# Nanobody variants against a Planctomycetia polyketide cyclase / dehydrase and lipid transport protein

The target is a polyketide cyclase / dehydrase and lipid transport protein from Planctomycetia, or possibly one domain of it.

Target sequence: MTGPAKVLGVLLGGTVAGVVQAAPPASTSDDPGAPTPAMPAAMPAALPNTAGAVRVNLADVVHADYRDAVMKVVQKPTVSTRASAPDVICTVSMYEWLFDHPDRVAAAWHRMKVPAVPISDAGNGLFAWTDEHGSEVVWRTVGTFQDGRVWYATGKVKPGAAAPAVPVKAVAILTHPRKATKDGVASFSTSVQVFLVSDSKAATLALRLIGPAAPRVAEQGAEQFLEFFNGIADYVQKNPTKADALLAPAKK

Starting nanobody, numbered sequentially along the chain: QVQLVESGGGMVQPGGSLRLSCAASGFIFRFYYMSWVRRAPGKGPEWVSTINNWGEKTSYADSVKGRFTISRDNAKNTLYLQMNSLKPEDTALYYCTAAPAIGAPYGLSFIEYWGQGTQVTVSS

Modelled complex:
């Protein structure tokens, strides 16, 4: 099963959704270029925004209404991970627009015949997805800073139609420092750090079952989350006459 | 119509080398992770190697690490597997496979496209 529910679920609900739906057999990969596995929950909440530029304090950039919720997730995550994407060339305006319109990004993947489940615009900056198993996740931007943003997500993930729902809360911190900006076009070096909390017995059992594979599963989900945006950014930069049709709103 | 067409298989003695190719058409190649999967006689499919859609990250099964090299040419829509120091245990039908880059390629159930396979036989 591929699609937006799996992409968002793996990124936002990472280890739990990945464990139950894709419970891996034996370890199948060793890639010397792979990103570093996710660190334990003791990692600091503040992340560098750019190479040597400005360190971000989440309390300062997160909207007051979400600050307590975000800080609880970041300070005591069940799982955390990070990933980086290959550099992508895109106009600054298009790149930032894509992060604000994940529903249009999902529609673009579908128009290019890559399997994707629709993401719906739930209004007031809230986006939602559901899957065929009854998973429901909503999310929004809750803070912005130079070359970055913070997302907060809540919901429940069902690894199968008969499986119990696993409640999840997640924070994603996206940074995309730009290099070589000229005439509105830049090279973006994008990374994400994801923190996930679930207080359910099912989530605890799932983490025990996947054991040492959990960091790899979560990391791969974060990489696919970045590709969700970067694949479209790269394509429209290389095919500018196709951008309007590709990024048109989803049909009802 | 999607096609994955493997070539380059054959018979080789232990310690020998082969280079497999897979020509892809009918889909946007650079949006897909590409993998090699092999099936030995009487066994189920075994994952061998994966390369991401950008060609920058690779991974290998422990049994082939250091001997096999996966690569891709996105301008030619072609996937490669260089196989060195071949062993009789490498005898199998080798499949070219594709999975979407925005999907999680965990386990073989997430593979969207399969080639027909090319036979590799390692014997004296």
């Amino acid at each position: 099963m591929t699609g937006p529910a799996k992409v968002l679920g793996v990124l936002l609900g990472g280890t739990v959704a990945g464990v139950v739906q894709a419970a891996p057999p034996a370890s199948t990969s060793d890639d010397p270029g792979a990103p570093t596995p996710a660190m334990p929950a003791a990692m600091p909440a503040a992340l560098p925004n750019t190479a040597g530029a400005v360190r971000v304090n989440l309390a300062d950039v997160v909207h007051a209404d979400y600050r307590d919720a975000v800080m609880k997730v970041v300070q005591k995550p069940t799982v955390s991970t990070r990933a980086s994407a290959p550099d992508v060339i895109c106009t600054v305006s298009m790149y930032e627009w894509l992060f604000d319109h994940p529903d249009r990004v999902a529609a673009a993947w579908h128009r290019m015949k890559v399997p994707a489940v629709p993401i719906s615009d739930a209004g007031n900056g809230l986006f939602a997805w559901t899957d065929e198993h009854g998973s429901e996740v909503v999310w929004r931007t809750v803070g912005t800073f130079q070359d970055g943003r913070v997302w907060y997500a809540t919901g429940k993930v069902k690894p199968g139609a008969a499986a119990p729902a696993v409640p999840v809360k997640a924070v994603a911190i996206l940074t995309h420092p730009r290099k070589a900006t000229k005439d509105g076009v830049a090279s973006f070096s994008t990374s994400v750090q994801v923190f996930l909390v679930s207080d359910s017995k099912a989530a605890t059992l799932a983490l025990r079952l996947i054991g040492p594979a959990a960091p790899r599963v979560a990391e791969q989900g974060a990489e696919q989350f970045l590709e969700f945006f970067n694949g479209i950014a790269d394509y429209v930069q290389k095919n500018p006459t196709k951008a309007d049709a590709l990024l048109a709103p989803a049909k009802k | 119509q999607v096609q994955l067409v493997e070539s380059g298989g054959g018979m080789v003695q232990p310690g020998g080398s082969l280079r497999l190719s897979c020509a892809a058409s009918g889909f946007i190649f650079r949006f897909y992770y590409m993998s090699w999967v092999r099936r030995a006689p009487g066994k189920g499919p075994e994952w061998v190697s994966t390369i991401n859609n950008w060609g920058e990250k690779t991974s290998y099964a422990d049994s082939v690490k250091g001997r096999f090299t996966i690569s891709r040419d996105n301008a030619k829509n072609t996937l490669y597997l260089q196989m060195n120091s071949l062993k009789p245990e490498d005898t199998a039908l080798y499949y070219c496979t594709a999975a979407p880059a925005i999907g999680a390629p965990y386990g073989l159930s997430f593979i969207e496209y399969w080639g027909q396979g090319t036979q590799v036989t390692v014997s004296s």

All structures and binding outcomes described here are predicted by computation, and none is measured.

1. The first variant combines Y32→W in CDR1 with K57→R in CDR2 and is predicted to bind far more tightly than the starting nanobody. Y32 only grazes the target's K113–P115 loop, whereas the larger tryptophan rests against target V114. Arginine keeps the lysine's salt bridge to target E223 and also packs against that residue. As the pose shifts, the binder's A101 backbone gains a hydrogen bond to target Q224, binder Y106 meets target H133, and binder W54 leaves target D234. Neither change can be credited alone, and both enter the baseline, the best design so far.

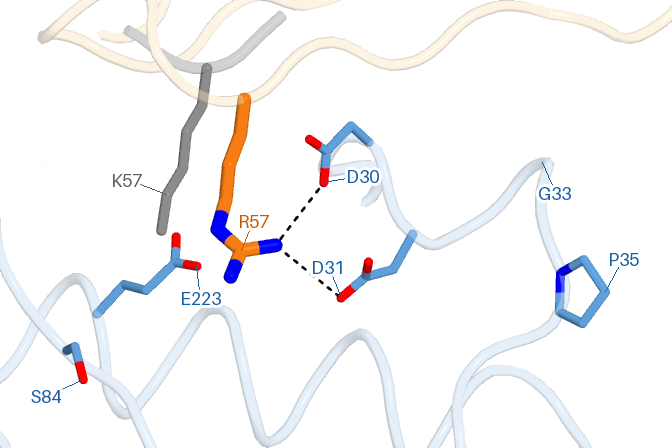
K57→R near target S84 and E223, with the old side chain in gray, the new one in orange and target residues in blue. Only one of the repeated predictions is pictured each time, with dashes for its possible hydrogen bonds; a bond that most other predictions lack is treated as absent in the text.

2. With G107→E in CDR3, the nanobody is far less likely to bind than the baseline, by the model. The glycine lightly brushes target K6, G9 and V10, and the variant cannot be placed on the target with confidence. The loop may need glycine's flexibility or lack room for a charged side chain, but such faint contacts do not settle the cause. G107 stays.

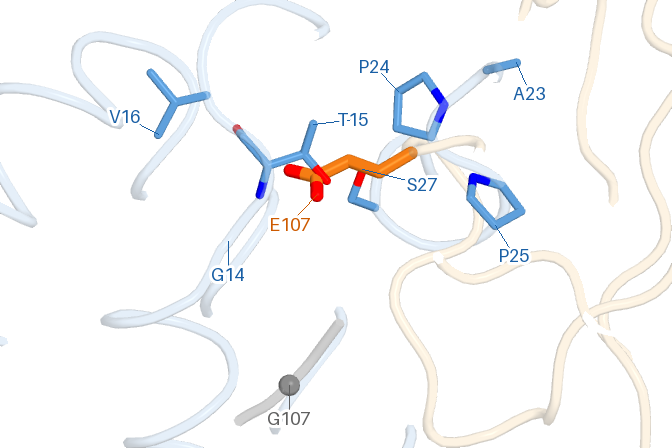
G107→E laid onto the baseline pose, with target G14, T15, V16 and P24.

3. Pairing T58→V in CDR2 with I102→Y in CDR3 gives far weaker predicted binding. T58 has no consistent partner, while I102 nestles among target W109, V114, A116, E227 and F228. No reliable pose emerges for the variant. A bulky, hydroxyl-bearing ring plausibly fits this largely hydrophobic pocket poorly, although an effect of V58 cannot be excluded. Neither change is kept.

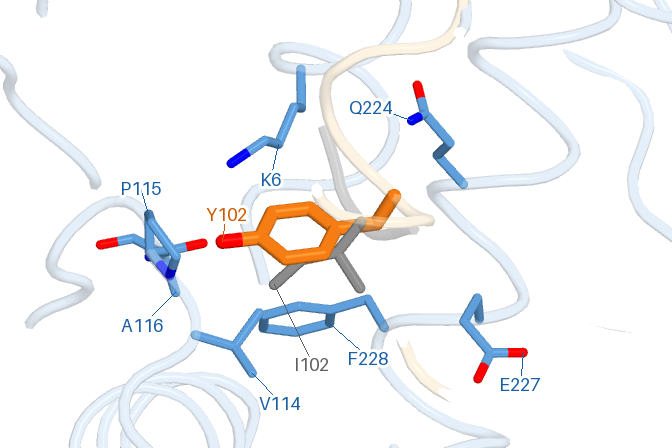
I102→Y superimposed on the baseline pose, among target V114, A116, E227 and F228.

4. R30→E in CDR1 and I102→L in CDR3 together make binding far less likely, by the model. In the baseline, R30 forms a salt bridge with target D234, though it also lies near the like charge of target K238. Glutamate would oppose D234, and leucine's different branching may suit the pocket at target W109 and F228 less well. Both explanations are inferences, since the variant has no dependable pose. The baseline stands.

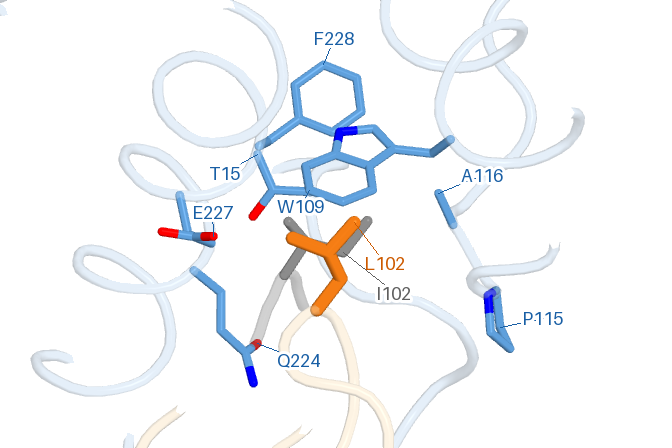
I102→L with target W109, P115, A116, E227 and F228.

5. The CDR3 change P100→S yields a variant predicted to bind more tightly. Proline simply packs against target P115. Serine preserves that contact and adds a hydrogen bond to the P115 backbone, which a proline side chain cannot make. This bond probably explains the gain, which comes even though the pose moves and binder Y106 loses touch with target H133. S100 joins the baseline.

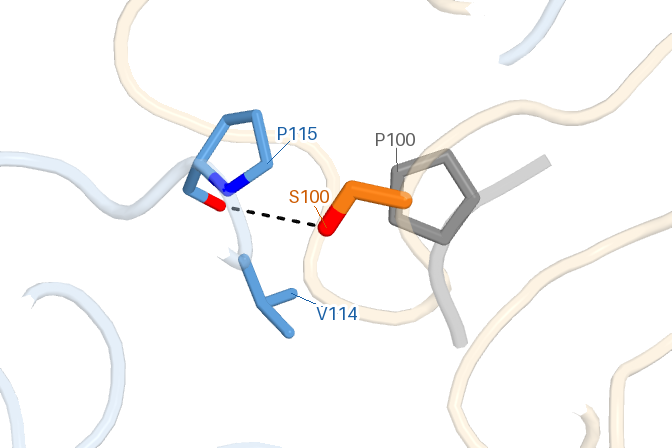
P100→S beside target V114 and P115.

6. A variant carrying R57→I and I102→W is predicted to bind far more weakly. In the current baseline, R57 forms salt bridges with target E219 and E223, which isoleucine cannot do. Tryptophan, meanwhile, may be too large for the pocket that I102 occupies. The model finds no convincing placement, and the effects cannot be separated. Both changes are dropped.

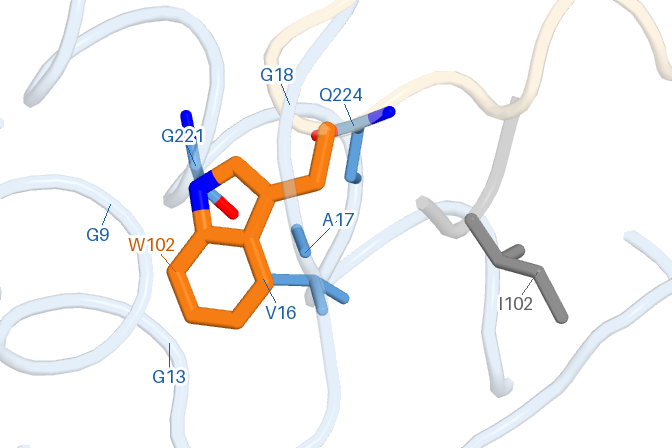
I102→W laid onto the baseline pose, with target V16, A17, G221 and Q224.

7. After E56→S in CDR2, the nanobody is more likely to bind, by the model. The glutamate makes only glancing contact with target P86, and serine has no lasting contact in the adjusted pose. The contacts therefore do not explain the gain, though removing a negative charge from a loop that faces target E219, E223 and E227 may help. S56 is carried forward.

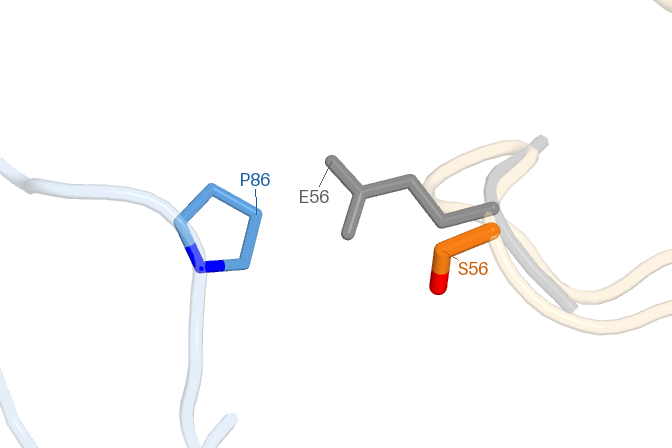
E56→S next to target P86.

8. W54→M, also in CDR2, weakens predicted binding. The tryptophan lies against target A85, P86, E223 and E227 and donates a hydrogen bond to E227, thereby spanning a strand end and a helix. Methionine holds none of these contacts as the pose shifts, which suggests that a flexible hydrophobic chain cannot stand in for the broad indole ring. W54 is retained.

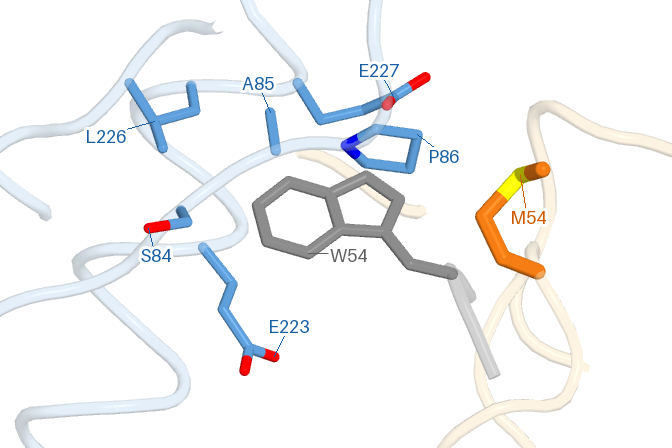
W54→M with target A85, P86, E223 and E227.

9. At the same position, W54→R leaves the nanobody less likely to bind, by the model. In a shifted pose, arginine still touches target P86 and forms a salt bridge with target E227, but the packing against target A85 and E223 is gone. The charge pair apparently does not repay the loss of the ring's wider contact surface. The baseline is unchanged.

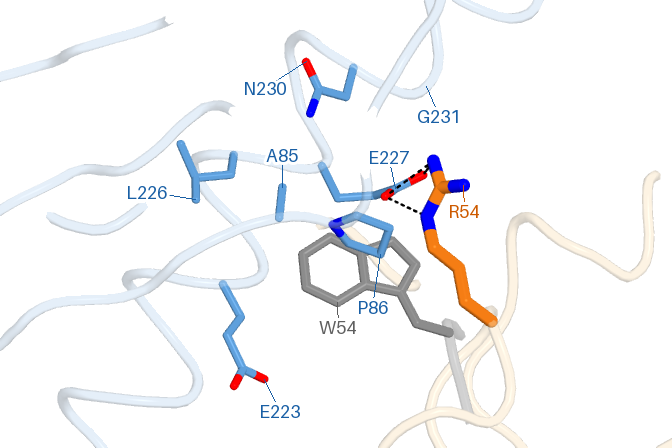
W54→R with target A85, P86, E223, E227 and N230.

10. Combining F31→Y in CDR1 with Y106→E in CDR3 is predicted to weaken binding greatly. F31 sits on a nonpolar patch formed by target W109, M112, V114 and G231, whereas Y106 has no stable partner in this baseline. The variant's placement is uncertain. Burying a hydroxyl on that patch could be costly, as could bringing another negative charge toward the target's acidic helix, but neither change is tested alone. Both are set aside.

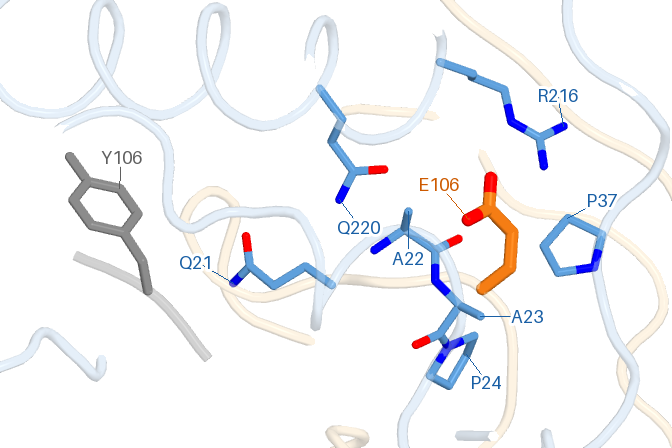
Y106→E superimposed on the baseline pose, with target Q21, P24, R216 and Q220.

11. The CDR1 variant Y33→H is predicted to bind about as tightly as the baseline. Tyrosine packs against target Q220 and Q224, while the smaller histidine makes no persistent contact. The pose also shifts, and the bond from the binder's A101 backbone to target Q224 disappears. These contacts seem to be dispensable here, or offset in a way the structure does not reveal. Y33 remains.

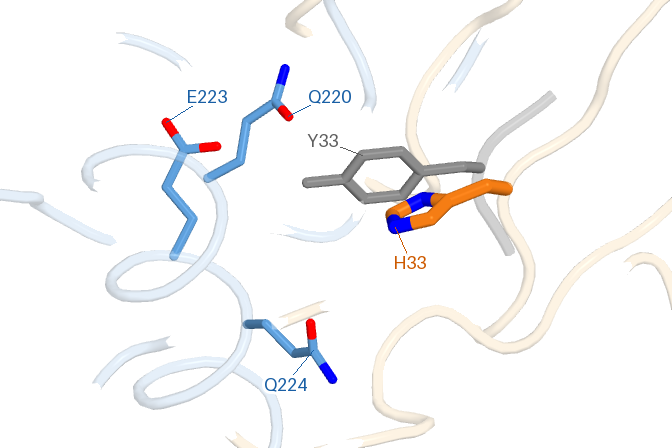
Y33→H beside target Q220, E223 and Q224.

12. When W54→R and I102→L are made together, the variant is far less likely to bind, by the model. The pose moves, and R54 again touches target P86 and pairs with target E227. Leucine stays against target W109, V114, E227 and F228 but loses isoleucine's contact with A116. Because W54→R alone costs less in variant 9, the further loss points to leucine, suggesting that the pocket selects for shape as well as hydrophobicity. Neither change is adopted.

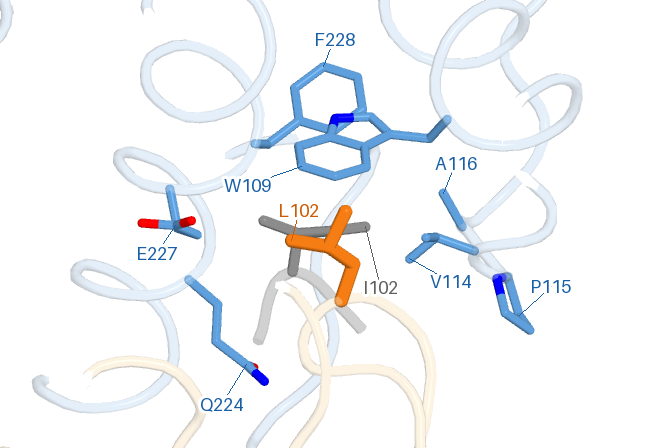
I102→L among target W109, V114, A116, E227 and F228.

13. R57→E reverses a charge in CDR2, and the variant is predicted to bind far more weakly. Arginine lies along target E219 and E223 and pairs with their carboxylates. Glutamate would replace that attraction with repulsion, a likely reason why no trustworthy pose is found. The baseline keeps R57.

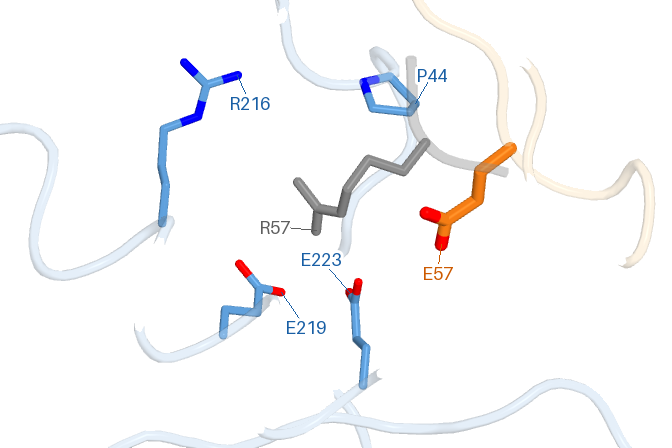
R57→E with target R216, E219 and E223.

14. The CDR3 changes S100→N and G103→F make the nanobody far less likely to bind, by the model. S100 hydrogen-bonds to the backbone of target P115, and G103 only skims target P115 and Q224. Asparagine may not reproduce serine's bonding geometry, or a rigid phenyl ring may crowd the target loop. Without a credible pose for the variant, the cause stays open. Both changes are discarded.

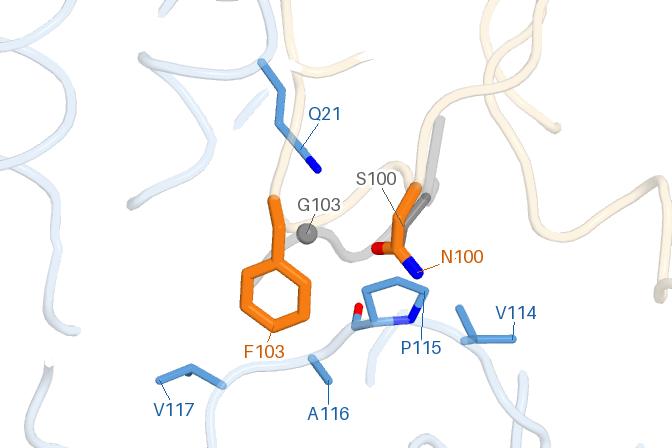
G103→F and S100→N laid onto the baseline pose, with target V114, P115, A116 and V117.

15. The CDR3 changes G103→L and S109→D give a variant predicted to bind more tightly. Leucine packs against target P115 and A116, where glycine offered almost no surface. S109 has only a marginal contact with target Q21, and aspartate finds no regular partner. In the shifted pose, the binder's A104 backbone hydrogen-bonds to target Q220, and binder Y106 settles against target V217. The added nonpolar packing is a plausible source of the gain, but a contribution from D109 is not ruled out. Both changes enter the baseline.

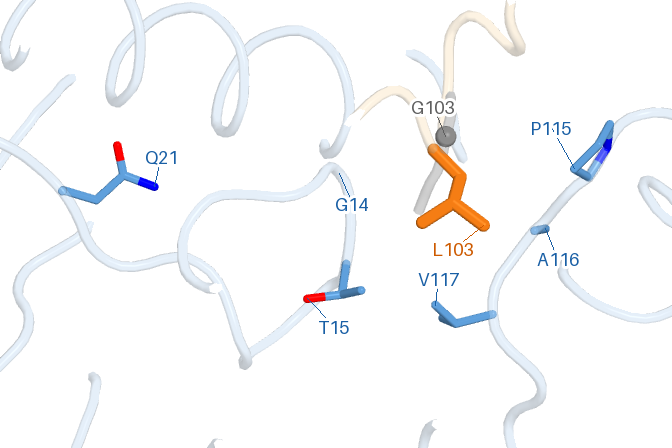
G103→L with target Q21, P115, A116 and V117.

16. Y106→H in CDR3 leaves predicted binding essentially unchanged. The tyrosine now rests on target V217 and hydrogen-bonds to target Q220. Histidine maintains neither interaction, and the bond between the binder's A104 backbone and target Q220 lapses as the pose moves. This part of the interface therefore appears to contribute little. Y106 stays in the baseline.

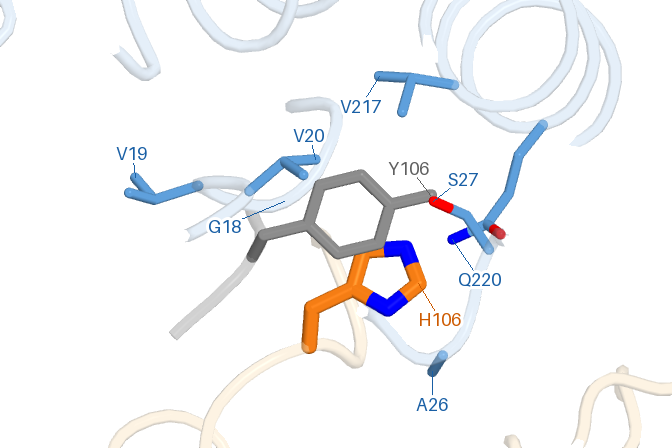
Y106→H near target V19, V20, V217 and Q220.

17. With R57→H, the nanobody is about as likely to bind as the baseline, by the model. The salt bridges to target E219 and E223 are lost, but in an altered pose histidine packs against target R216 and hydrogen-bonds to it. The new partner may compensate for the old ones. Read alongside variant 13, this suggests that the position can do without a salt bridge but tolerates a negative charge poorly. R57 is retained.

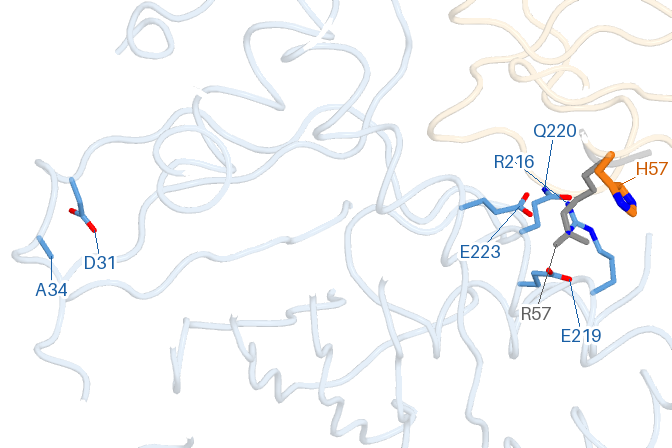
R57→H with target R216, E219, Q220 and E223.

The best design overall is variant 15, which carries Y32→W, E56→S, K57→R, P100→S, G103→L and S109→D. It is predicted to bind far more tightly than the starting nanobody, and its interface is modelled with confidence.

Final sequence: QVQLVESGGGMVQPGGSLRLSCAASGFIFRFWYMSWVRRAPGKGPEWVSTINNWGSRTSYADSVKGRFTISRDNAKNTLYLQMNSLKPEDTALYYCTAASAILAPYGLDFIEYWGQGTQVTVSS

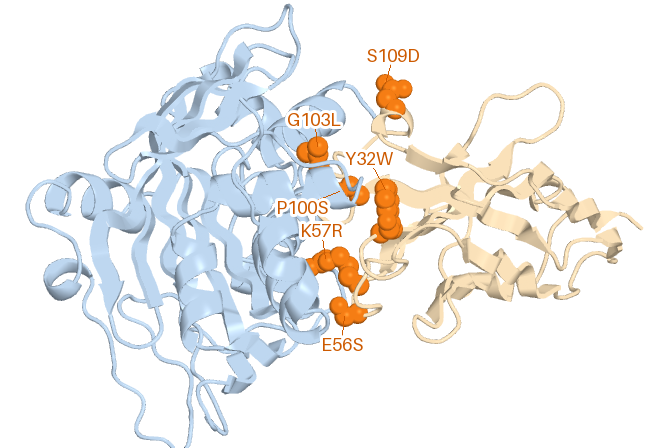
The whole final complex, with the target in pale blue, the binder in pale orange and the side chains that differ from the start as orange spheres.

The predictions favor a binder that fits closely against the nonpolar surface around target W109, V114, A116 and F228. Binder I102 fills the pocket there, and F31 covers the adjoining patch. Every variant that replaces either fares far worse, although each also carries a second change. Along the target's V114–A116 loop, a small hydrogen-bonding serine is preferred to proline at binder position 100. Tryptophan at 32 and leucine at 103 add packing against the same loop, each as part of a favorable pair of changes.

On the target helix bearing E219, E223, E227 and D234, the predictions favor a broad, hydrogen-bond-donating tryptophan at binder position 54, a small neutral serine at 56, and arginine or histidine at 57. Binder N53 bonds to target E227 and binder R30 pairs with target D234, though neither is tested alone. Binder positions 33 and 106 are more forgiving and accept histidine with little predicted effect. The changes to avoid in the binder are an acidic side chain at 57, methionine or arginine at 54, glutamate in place of G107 and, with less certainty, leucine or a large aromatic ring in place of I102.